# Shaping a minibinder against ribosomal protein uS11

The starting design is a helical minibinder of 75 residues. Its first helix lies across the strands of the target, small ribosomal subunit protein uS11 from Prochlorococcus marinus, while its third helix meets a neighboring loop and strand. All structures and binding outcomes here come from computation, and none has been measured.

Target sequence: MAKPTKKTGSKKTKRNVPNGVAHIQSTFNNTIVSIADTAGEVIAWSSAGASGFKGARKGTPFAAQTAAEAAARRALEQGMRQIEVLVRGPGSGRETAIRALQVAGLEITLIRDVTPLPHNGCRRPKRRRV

Starting design: SEMFESLIVVSDFFMQLVEVESEEEARELLRRFFRVLKARGPNRYGPQIVRNMRKIAREMGFGDVFEEVYREAQQ

Computed backbone of the complex, before any changes:
């Protein structure tokens, strides 16, 4: 007796999630890409480290591209088409990651830089003597 | 927005979690995660932040550690 092998137990495999948010965090040593739906549930994530890059190479534009492509592929499989992008960090791969999301087939509707600005500590100003 | 901030919190801890080398390091990081979440106060995205972090921790191999620390944080 042949049983259907196409669908024997349904796990979450595909959702119609057309809109989402991508967060790209890039440091000098790594790039992480995570993609969430409009409710804020993360549905795909990747990092340069998880893609096999090590050390300083994790901070390269190519490593950032690889991480973004992996996350985007997962999001597209779940029906995502349009994203807003949050970008954070000083790393050189952030623009490359953004482009990789678009090239993979996601339409970017908004880009927002959420990088924290540098600030001085809570110290009294020093006076200069001339 | 609050949703963007919630994703940033998850991403910040994800960046750190990929660098841990032991279960004890993961435990300490996750304790800090819950302290940060508590310090931010009530937030409608709080349950979602926990759920997202649970998924990531499980994929990284720290699912049991996550549940242990989560139970601690509820006391």
């Amino acid at each position: 007796m042949a049983k259907p092998t196409k669908k024997t137990g349904s796990k979450k495999t595909k959702r119609n999630v057309p809109n989402g948010v991508a967060h790209i965090q890039s440091t000098f040593n790594n790039t992480i890409v995570s993609i969430a739906d409009t409710a804020g549930e993360v549905i795909a994530w990747s990092s340069a480290g998880a893609s096999g890059f090590k050390g300083a190479r994790k901070g390269t534009p190519f490593a950032a591209q690889t991480a973004a492509e992996a996350a985007a592929r997962r999001a597209l499989e779940q029906g995502m088409r349009q994203i807003e992008v949050l970008v954070r960090g000083p790393g050189s791969g952030r623009e490359t990651a953004i482009r990789a999301l678009q090239v993979a087939g996601l339409e970017i509707t908004l880009i927002r830089d959420v990088t924290p600005l540098p600030h001085n500590g809570c110290r009294r100003p020093k006076r200069r003597r001339v | 927005s609050e949703m963007f901030e919630s994703l940033i919190v998850v991403s910040d801890f994800f960046m750190q979690l990929v660098e841990v080398e032991s279960e004890e390091e993961a435990r300490e990081l996750l304790r800090r995660f819950f302290r940060v979440l508590k310090a931010r106060g009530p937030n409608r995205y709080g349950p979602q932040i926990v759920r997202n972090m649970r998924k990531i921790a499980r994929e990284m191999g720290f699912g049991d550690v996550f549940e242990e620390v989560y139970r601690e944080a509820q006391q």

Each mutant is built on the template, meaning the best design so far, and compared with it. Residues belong to the binder unless marked as the target's.

## Across helices 1 and 3

Met3 rests against target Val21 and the Thr38–Gly40 loop, Phe4 against target Val21, Leu86 and Arg112, and Glu59 hydrogen-bonds to target Trp45. Does M3N/F4M/E59I make a weaker predicted binder?

Result: Yes, weaker, so the template stays. The mutant has no reliable placement on the target. Reduced hydrophobic contact may contribute, but the mutations cannot be separated here.

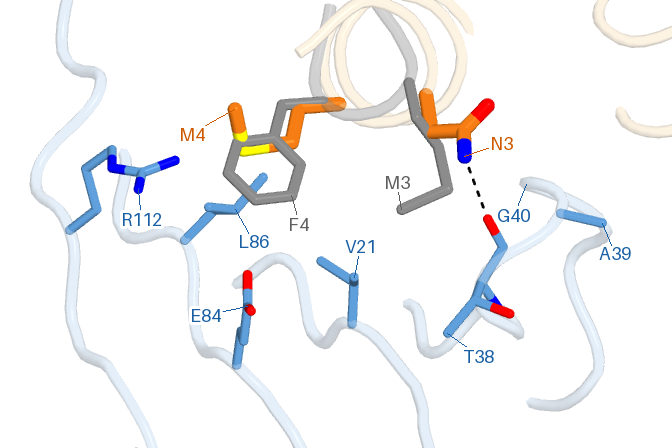
M3N and F4M near target Val21, Leu86 and Arg112, with old side chains gray, new ones orange and target residues blue. These views use one predicted model apiece and draw its polar contacts as dashes; the discussion ignores those that don't recur across predictions.

Asp12 forms a salt bridge with target Arg88, Lys55 forms another with target Glu41, and Glu59 meets target Trp45. Should D12S/K55R/E59R be a priority to make?

Result: No, predicted binding falls, and the docking becomes uncertain. Losing two acids and adding positive charge may suit this basic target poorly.

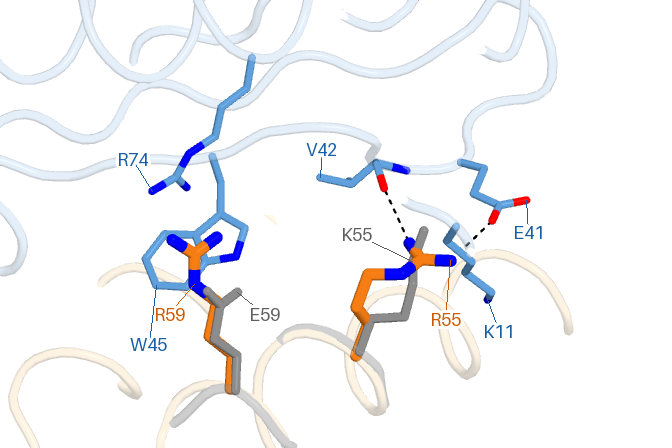
K55R and E59R near target Glu41, Val42 and Trp45.

Phe14 lies against target Ile32 and Trp45, Met15 against target Gln25, Thr27, Asn30 and Ile32, and Gln48 hydrogen-bonds to the backbone of target Ala39. Is F14S/M15V/Q48Y a predicted gain, loss or neutral change?

Result: A large loss. No dependable complex emerges, perhaps because shortening two central side chains leaves the target's strands uncovered, although Q48Y may also matter.

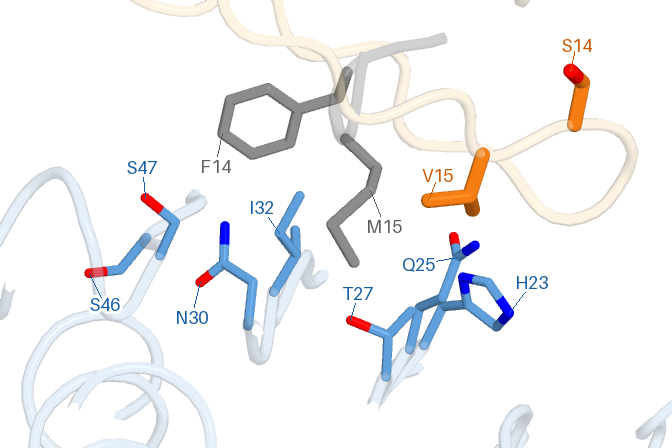
M15V and F14S, laid onto the template's pose, near target Gln25, Thr27, Asn30 and Ile32.

Ser11 hydrogen-bonds to target His23 and Gln25. Is predicted binding up, down or flat after S11G?

Result: Up, and this mutant becomes the template. Gly11 only grazes target His23, Gln25 and Ile32, and Ile8 loses contact with target His23. These contacts do not explain the gain, though removing the side chain might relieve crowding.

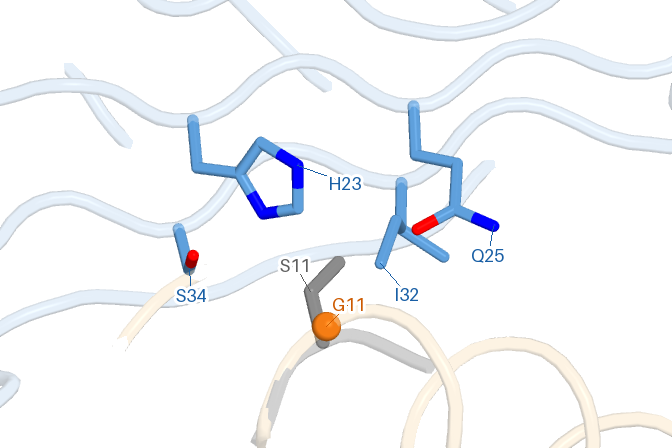
S11G near target His23, Gln25 and Ile32.

Arg51, on helix 3, forms a salt bridge with target Glu41. Does R51A show enhanced predicted affinity over the template?

Result: No, comparable, and Arg51 stays. Ala51 makes no lasting contact, and Gln48 loses its hydrogen bond to target Ala39. The bridge seems dispensable, possibly because Lys55 can pair with the same glutamate.

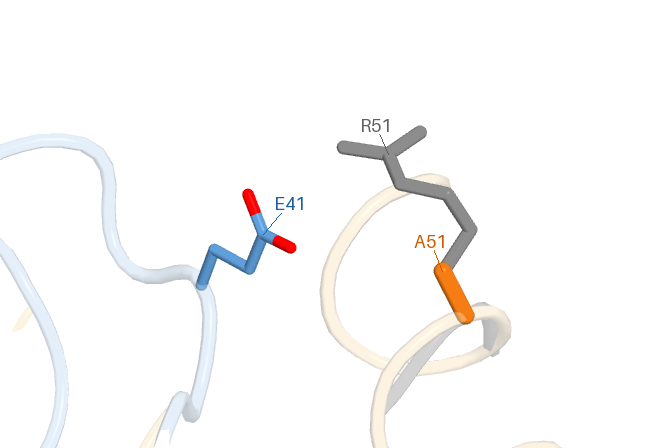
R51A beside target Glu41.

## The middle of helix 1 and the target's strands

Phe14 contacts target Ile32 and Trp45, Val18 skims target Asn30 and Ser47, and Gln48 hydrogen-bonds to target Ala39 and Glu41. Does F14Y/V18Q/Q48E reduce predicted binding?

Result: Yes, sharply, leaving no trustworthy pose. Polar groups may be costly to bury on this hydrophobic patch, and Glu48 could repel target Glu41, but neither effect is isolated.

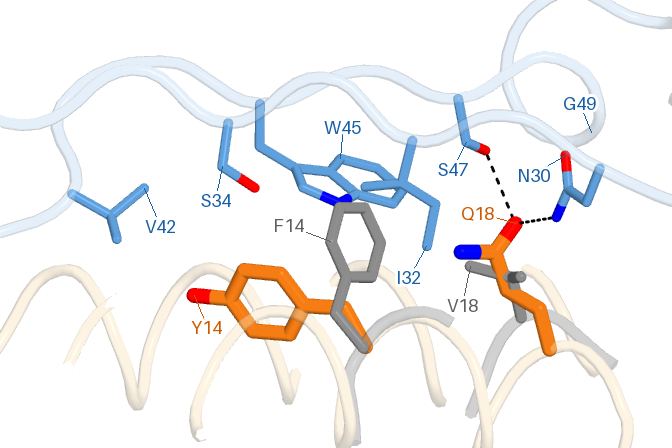
F14Y and V18Q near target Asn30, Ile32, Trp45 and Ser47.

The ring of Phe14 sits on target Ile32 and Trp45. Does F14M alone make a weaker predicted binder?

Result: Stronger, in fact, and it becomes the template. Met14 keeps both contacts and adds target Ser34. Val18 now reaches target Ile32 and Met60 reaches target Trp45, while Met15 leaves target Thr31. A flexible nonpolar chain probably lets the neighbors settle better than a rigid ring does.

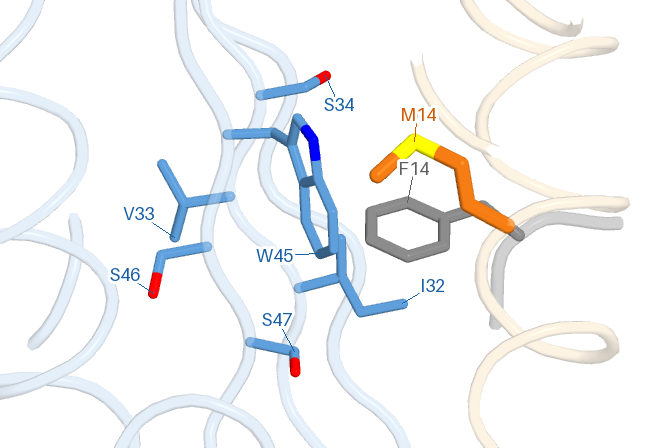
F14M near target Ile32, Ser34 and Trp45.

Leu7 nestles against target Val21, Ala36 and Gly40. Does L7H deserve priority?

Result: No, predicted binding falls steeply. His7 retains target Val21 and Gly40 but loses target Ala36, and Lys55 loses its bridge to target Glu41. A flat, polar ring seems a poor fit for this nonpolar spot.

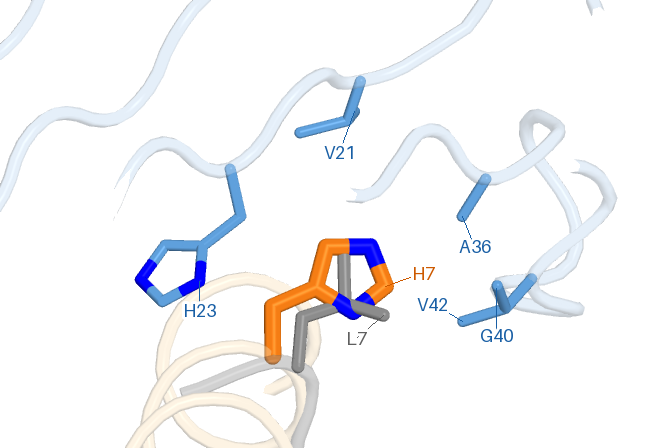
L7H near target Val21, Ala36 and Gly40.

Glutamine is more flexible than histidine. With Leu7 still on those three target residues, is L7Q a predicted gain, loss or neutral change?

Result: A large loss. Gln7 only brushes target Val21, His23, Ala36 and Leu86, and Met3 loses target Gly40. Together, the two replacements suggest that this site needs a hydrophobic side chain.

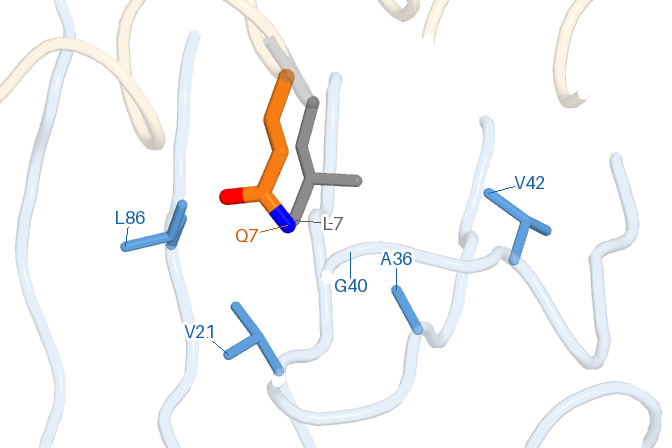
L7Q near target Val21, Ala36 and Leu86.

## The start of helix 1 and the outlying helix 2

In the template, Met3 touches target Gly40, Phe4 covers target Val21, Leu86 and Arg112, and Phe33 on helix 2 has no stable target contact. Is predicted binding up, down or flat after M3F/F4Y/F33Y?

Result: Up, and all three enter the template. Phe3 spans target Val21 and Thr38–Gly40. Tyr4 hydrogen-bonds to target Glu84 while keeping target Leu86 and Arg112, and Tyr33 stays out of contact. Met14 also gains target Val42, and Val18 gains target Trp45. Wider loop coverage and the new hydrogen bond are plausible causes, but no single mutation can take the credit.

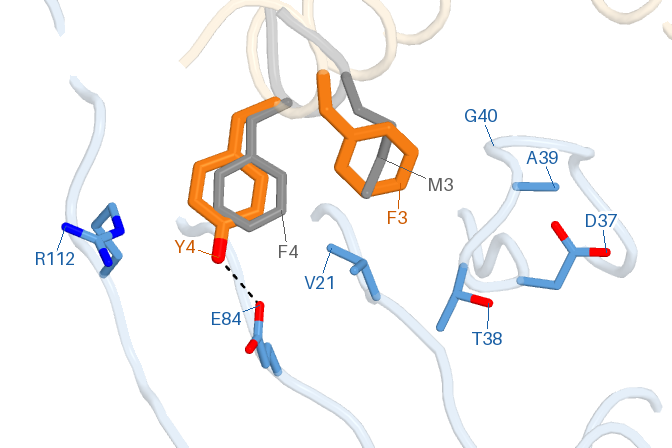
M3F and F4Y near target Val21, Thr38, Glu84 and Arg112.

Arg32, also on helix 2, makes no persistent contact with the target. Does R32E enhance predicted affinity?

Result: No, it is comparable, and the template stays. Glu32 finds no partner either, which probably explains why reversing the charge matters so little.

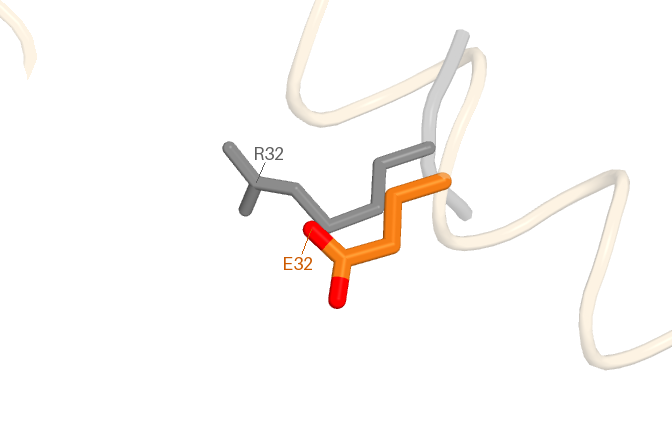
R32E, with no target residue near enough to draw.

Phe3 covers target Val21, Thr38, Ala39 and Gly40. Does F3L reduce predicted binding?

Result: No, binding holds in the model, though the template keeps Phe3. Leu3 touches only target Thr38, but Tyr4 picks up target Val21 and Gln48 settles against target Glu41. These shifts may compensate, so the ring appears optional.

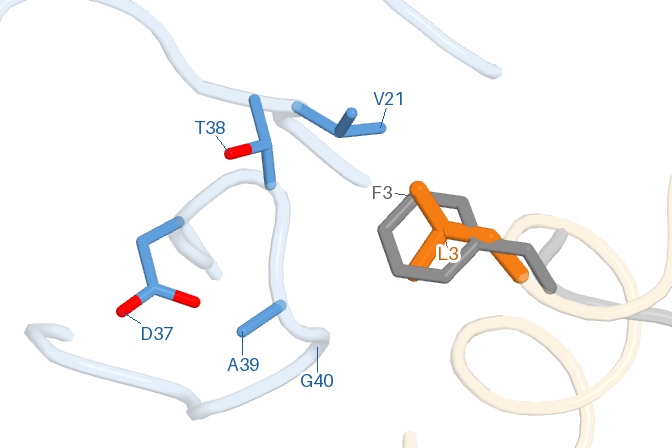
F3L near target Val21 and the Asp37–Gly40 loop.

## The patches around target Trp45 and Leu86

Glu59 on helix 3 hydrogen-bonds to target Trp45. Does E59I alone make a weaker predicted binder?

Result: Yes, weaker. Ile59 leans on the tryptophan without that bond. Met14 loses target Ser34 and Val42, and Val18 loses target Trp45. An acceptor for the indole NH may help keep this whole patch aligned.

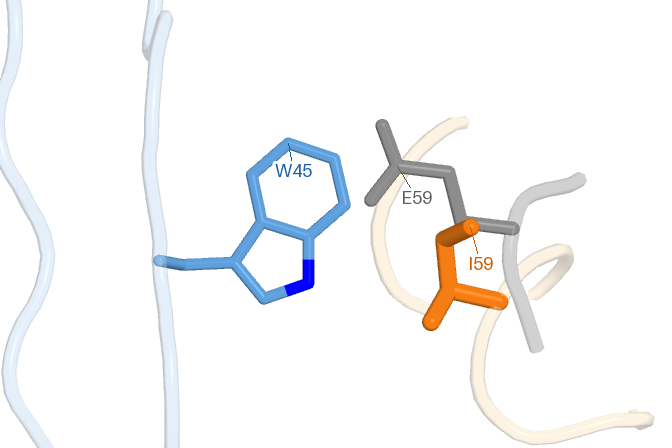
E59I beside target Trp45.

Met14 fits among target Ile32, Ser34, Val42 and Trp45. Should M14R be prioritized?

Result: No, predicted binding drops a long way, and the binder cannot be placed with confidence. Burying a long, charged side chain among mostly nonpolar residues is the likely cost.

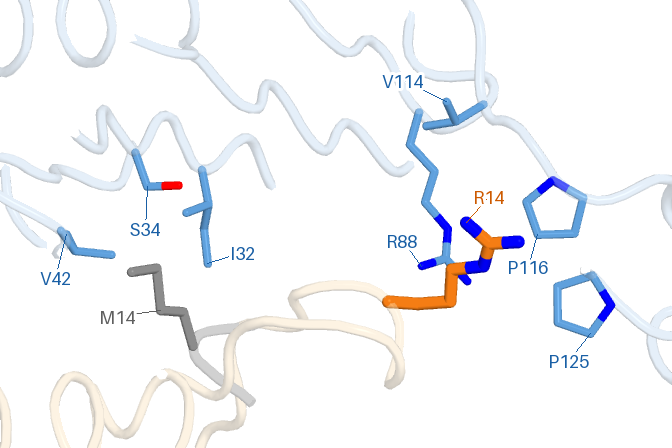
M14R, laid onto the template's pose, near target Ile32, Ser34 and Val42.

Tyr4 hydrogen-bonds to target Glu84 and lies on target Leu86 and Arg112. Does Y4S count as a predicted gain, loss or neutral change?

Result: A loss. Ser4 hydrogen-bonds to target Arg112, but the packing and the bond to target Glu84 disappear. A hydroxyl without the ring's reach and surface appears insufficient.

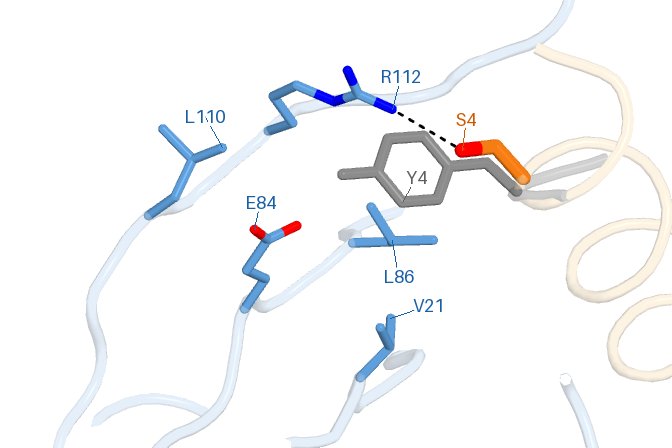
Y4S near target Glu84, Leu86 and Arg112.

Ile8 touches target His23, Arg88 and Val114, Gln48 hydrogen-bonds to the backbone of target Gly40, and Glu59 bonds to target Trp45. Is predicted binding up, down or flat after I8Y/Q48V/E59D?

Result: Up, and the mutant becomes the template. Tyr8 lies on target Leu86 and Val114, Val48 rests on target Gly40 and Glu41, and Asp59 both hydrogen-bonds to and presses against target Trp45. Asn52 gains target Glu41, while Leu7 loses target Gly40. Better packing with the tryptophan bond preserved may be the reason, though each mutation's share is unknown.

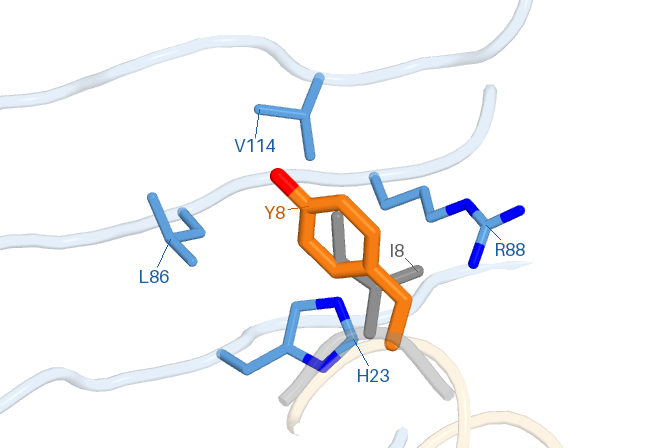
I8Y near target His23, Leu86, Arg88 and Val114.

Tyr4 bonds to target Glu84, Met14 fills the patch beside target Trp45, and Asn52 hydrogen-bonds to the backbone of target Gly40 and Val42. Does Y4E/M14Y/N52R show enhanced predicted affinity?

Result: No, greatly diminished, with no convincing bound arrangement. Glu4 may repel target Glu84, Tyr14 may crowd its site, and Arg52 may be too long for the backbone bonds. Any of these could contribute.

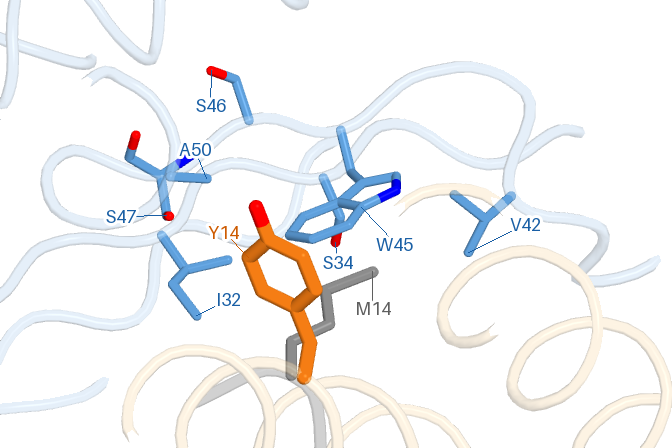
M14Y, laid onto the template's pose, near target Ile32, Ser34, Val42 and Trp45.

Met14 and Met15 both contact target Ile32, with Met15 extending to target Gln25, Thr27 and Asn30, while Asn52 holds the target's loop backbone. Does M14H/M15T/N52V reduce predicted binding?

Result: Yes, severely, and the binding mode is unresolved. The central pair becomes more polar, and valine's side chain cannot form hydrogen bonds, so both helices may lose their hold together.

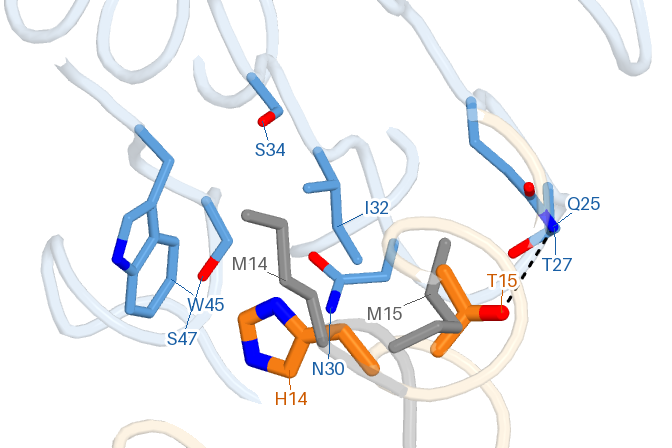
M15T and M14H near target Gln25, Thr27, Ile32 and Trp45.

## The whole interface

The best design is the I8Y/Q48V/E59D mutant, which also inherits S11G, F14M and M3F/F4Y/F33Y. It is predicted to bind far better than the starting design, and its interface is modelled with confidence.

Final design: SEFYESLYVVGDFMMQLVEVESEEEARELLRRYFRVLKARGPNRYGPVIVRNMRKIARDMGFGDVFEEVYREAQQ

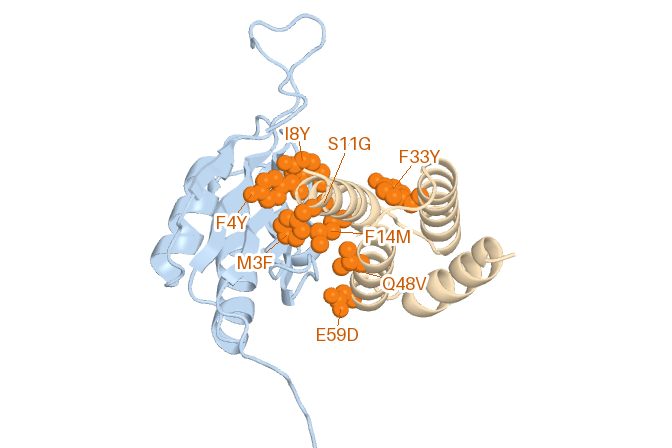
The final complex, with the target pale blue, the binder pale orange and side chains that differ from the start as orange spheres.

What does this target want from a binder? On helix 1, the predictions favor nonpolar side chains over the target's strands: leucine at position 7 against target Val21, and flexible methionine at 14 against target Ile32 and Trp45. Met15 and Val18 extend that surface, although neither is mutated alone. Glycine is favored over serine at 11. Position 4 suits an aromatic ring near target Leu86 and Arg112, with Tyr8 alongside, while position 3 accepts phenylalanine or leucine. Asp12 and Glu19 pair with target Arg88 and Lys58.

On helix 3, the favored design has an acidic hydrogen-bond acceptor at 59 for target Trp45, Asn52 bonded to the target's loop backbone, Val48 against that loop, and Lys55 paired with target Glu41. Arg51 seems dispensable.

The predictions argue against polar side chains at 7, arginine at 14, serine at 4, and trading the hydrogen bond at 59 for hydrophobic contact alone. Serine, tyrosine and histidine at 14 also warrant caution, though they appear only alongside other mutations.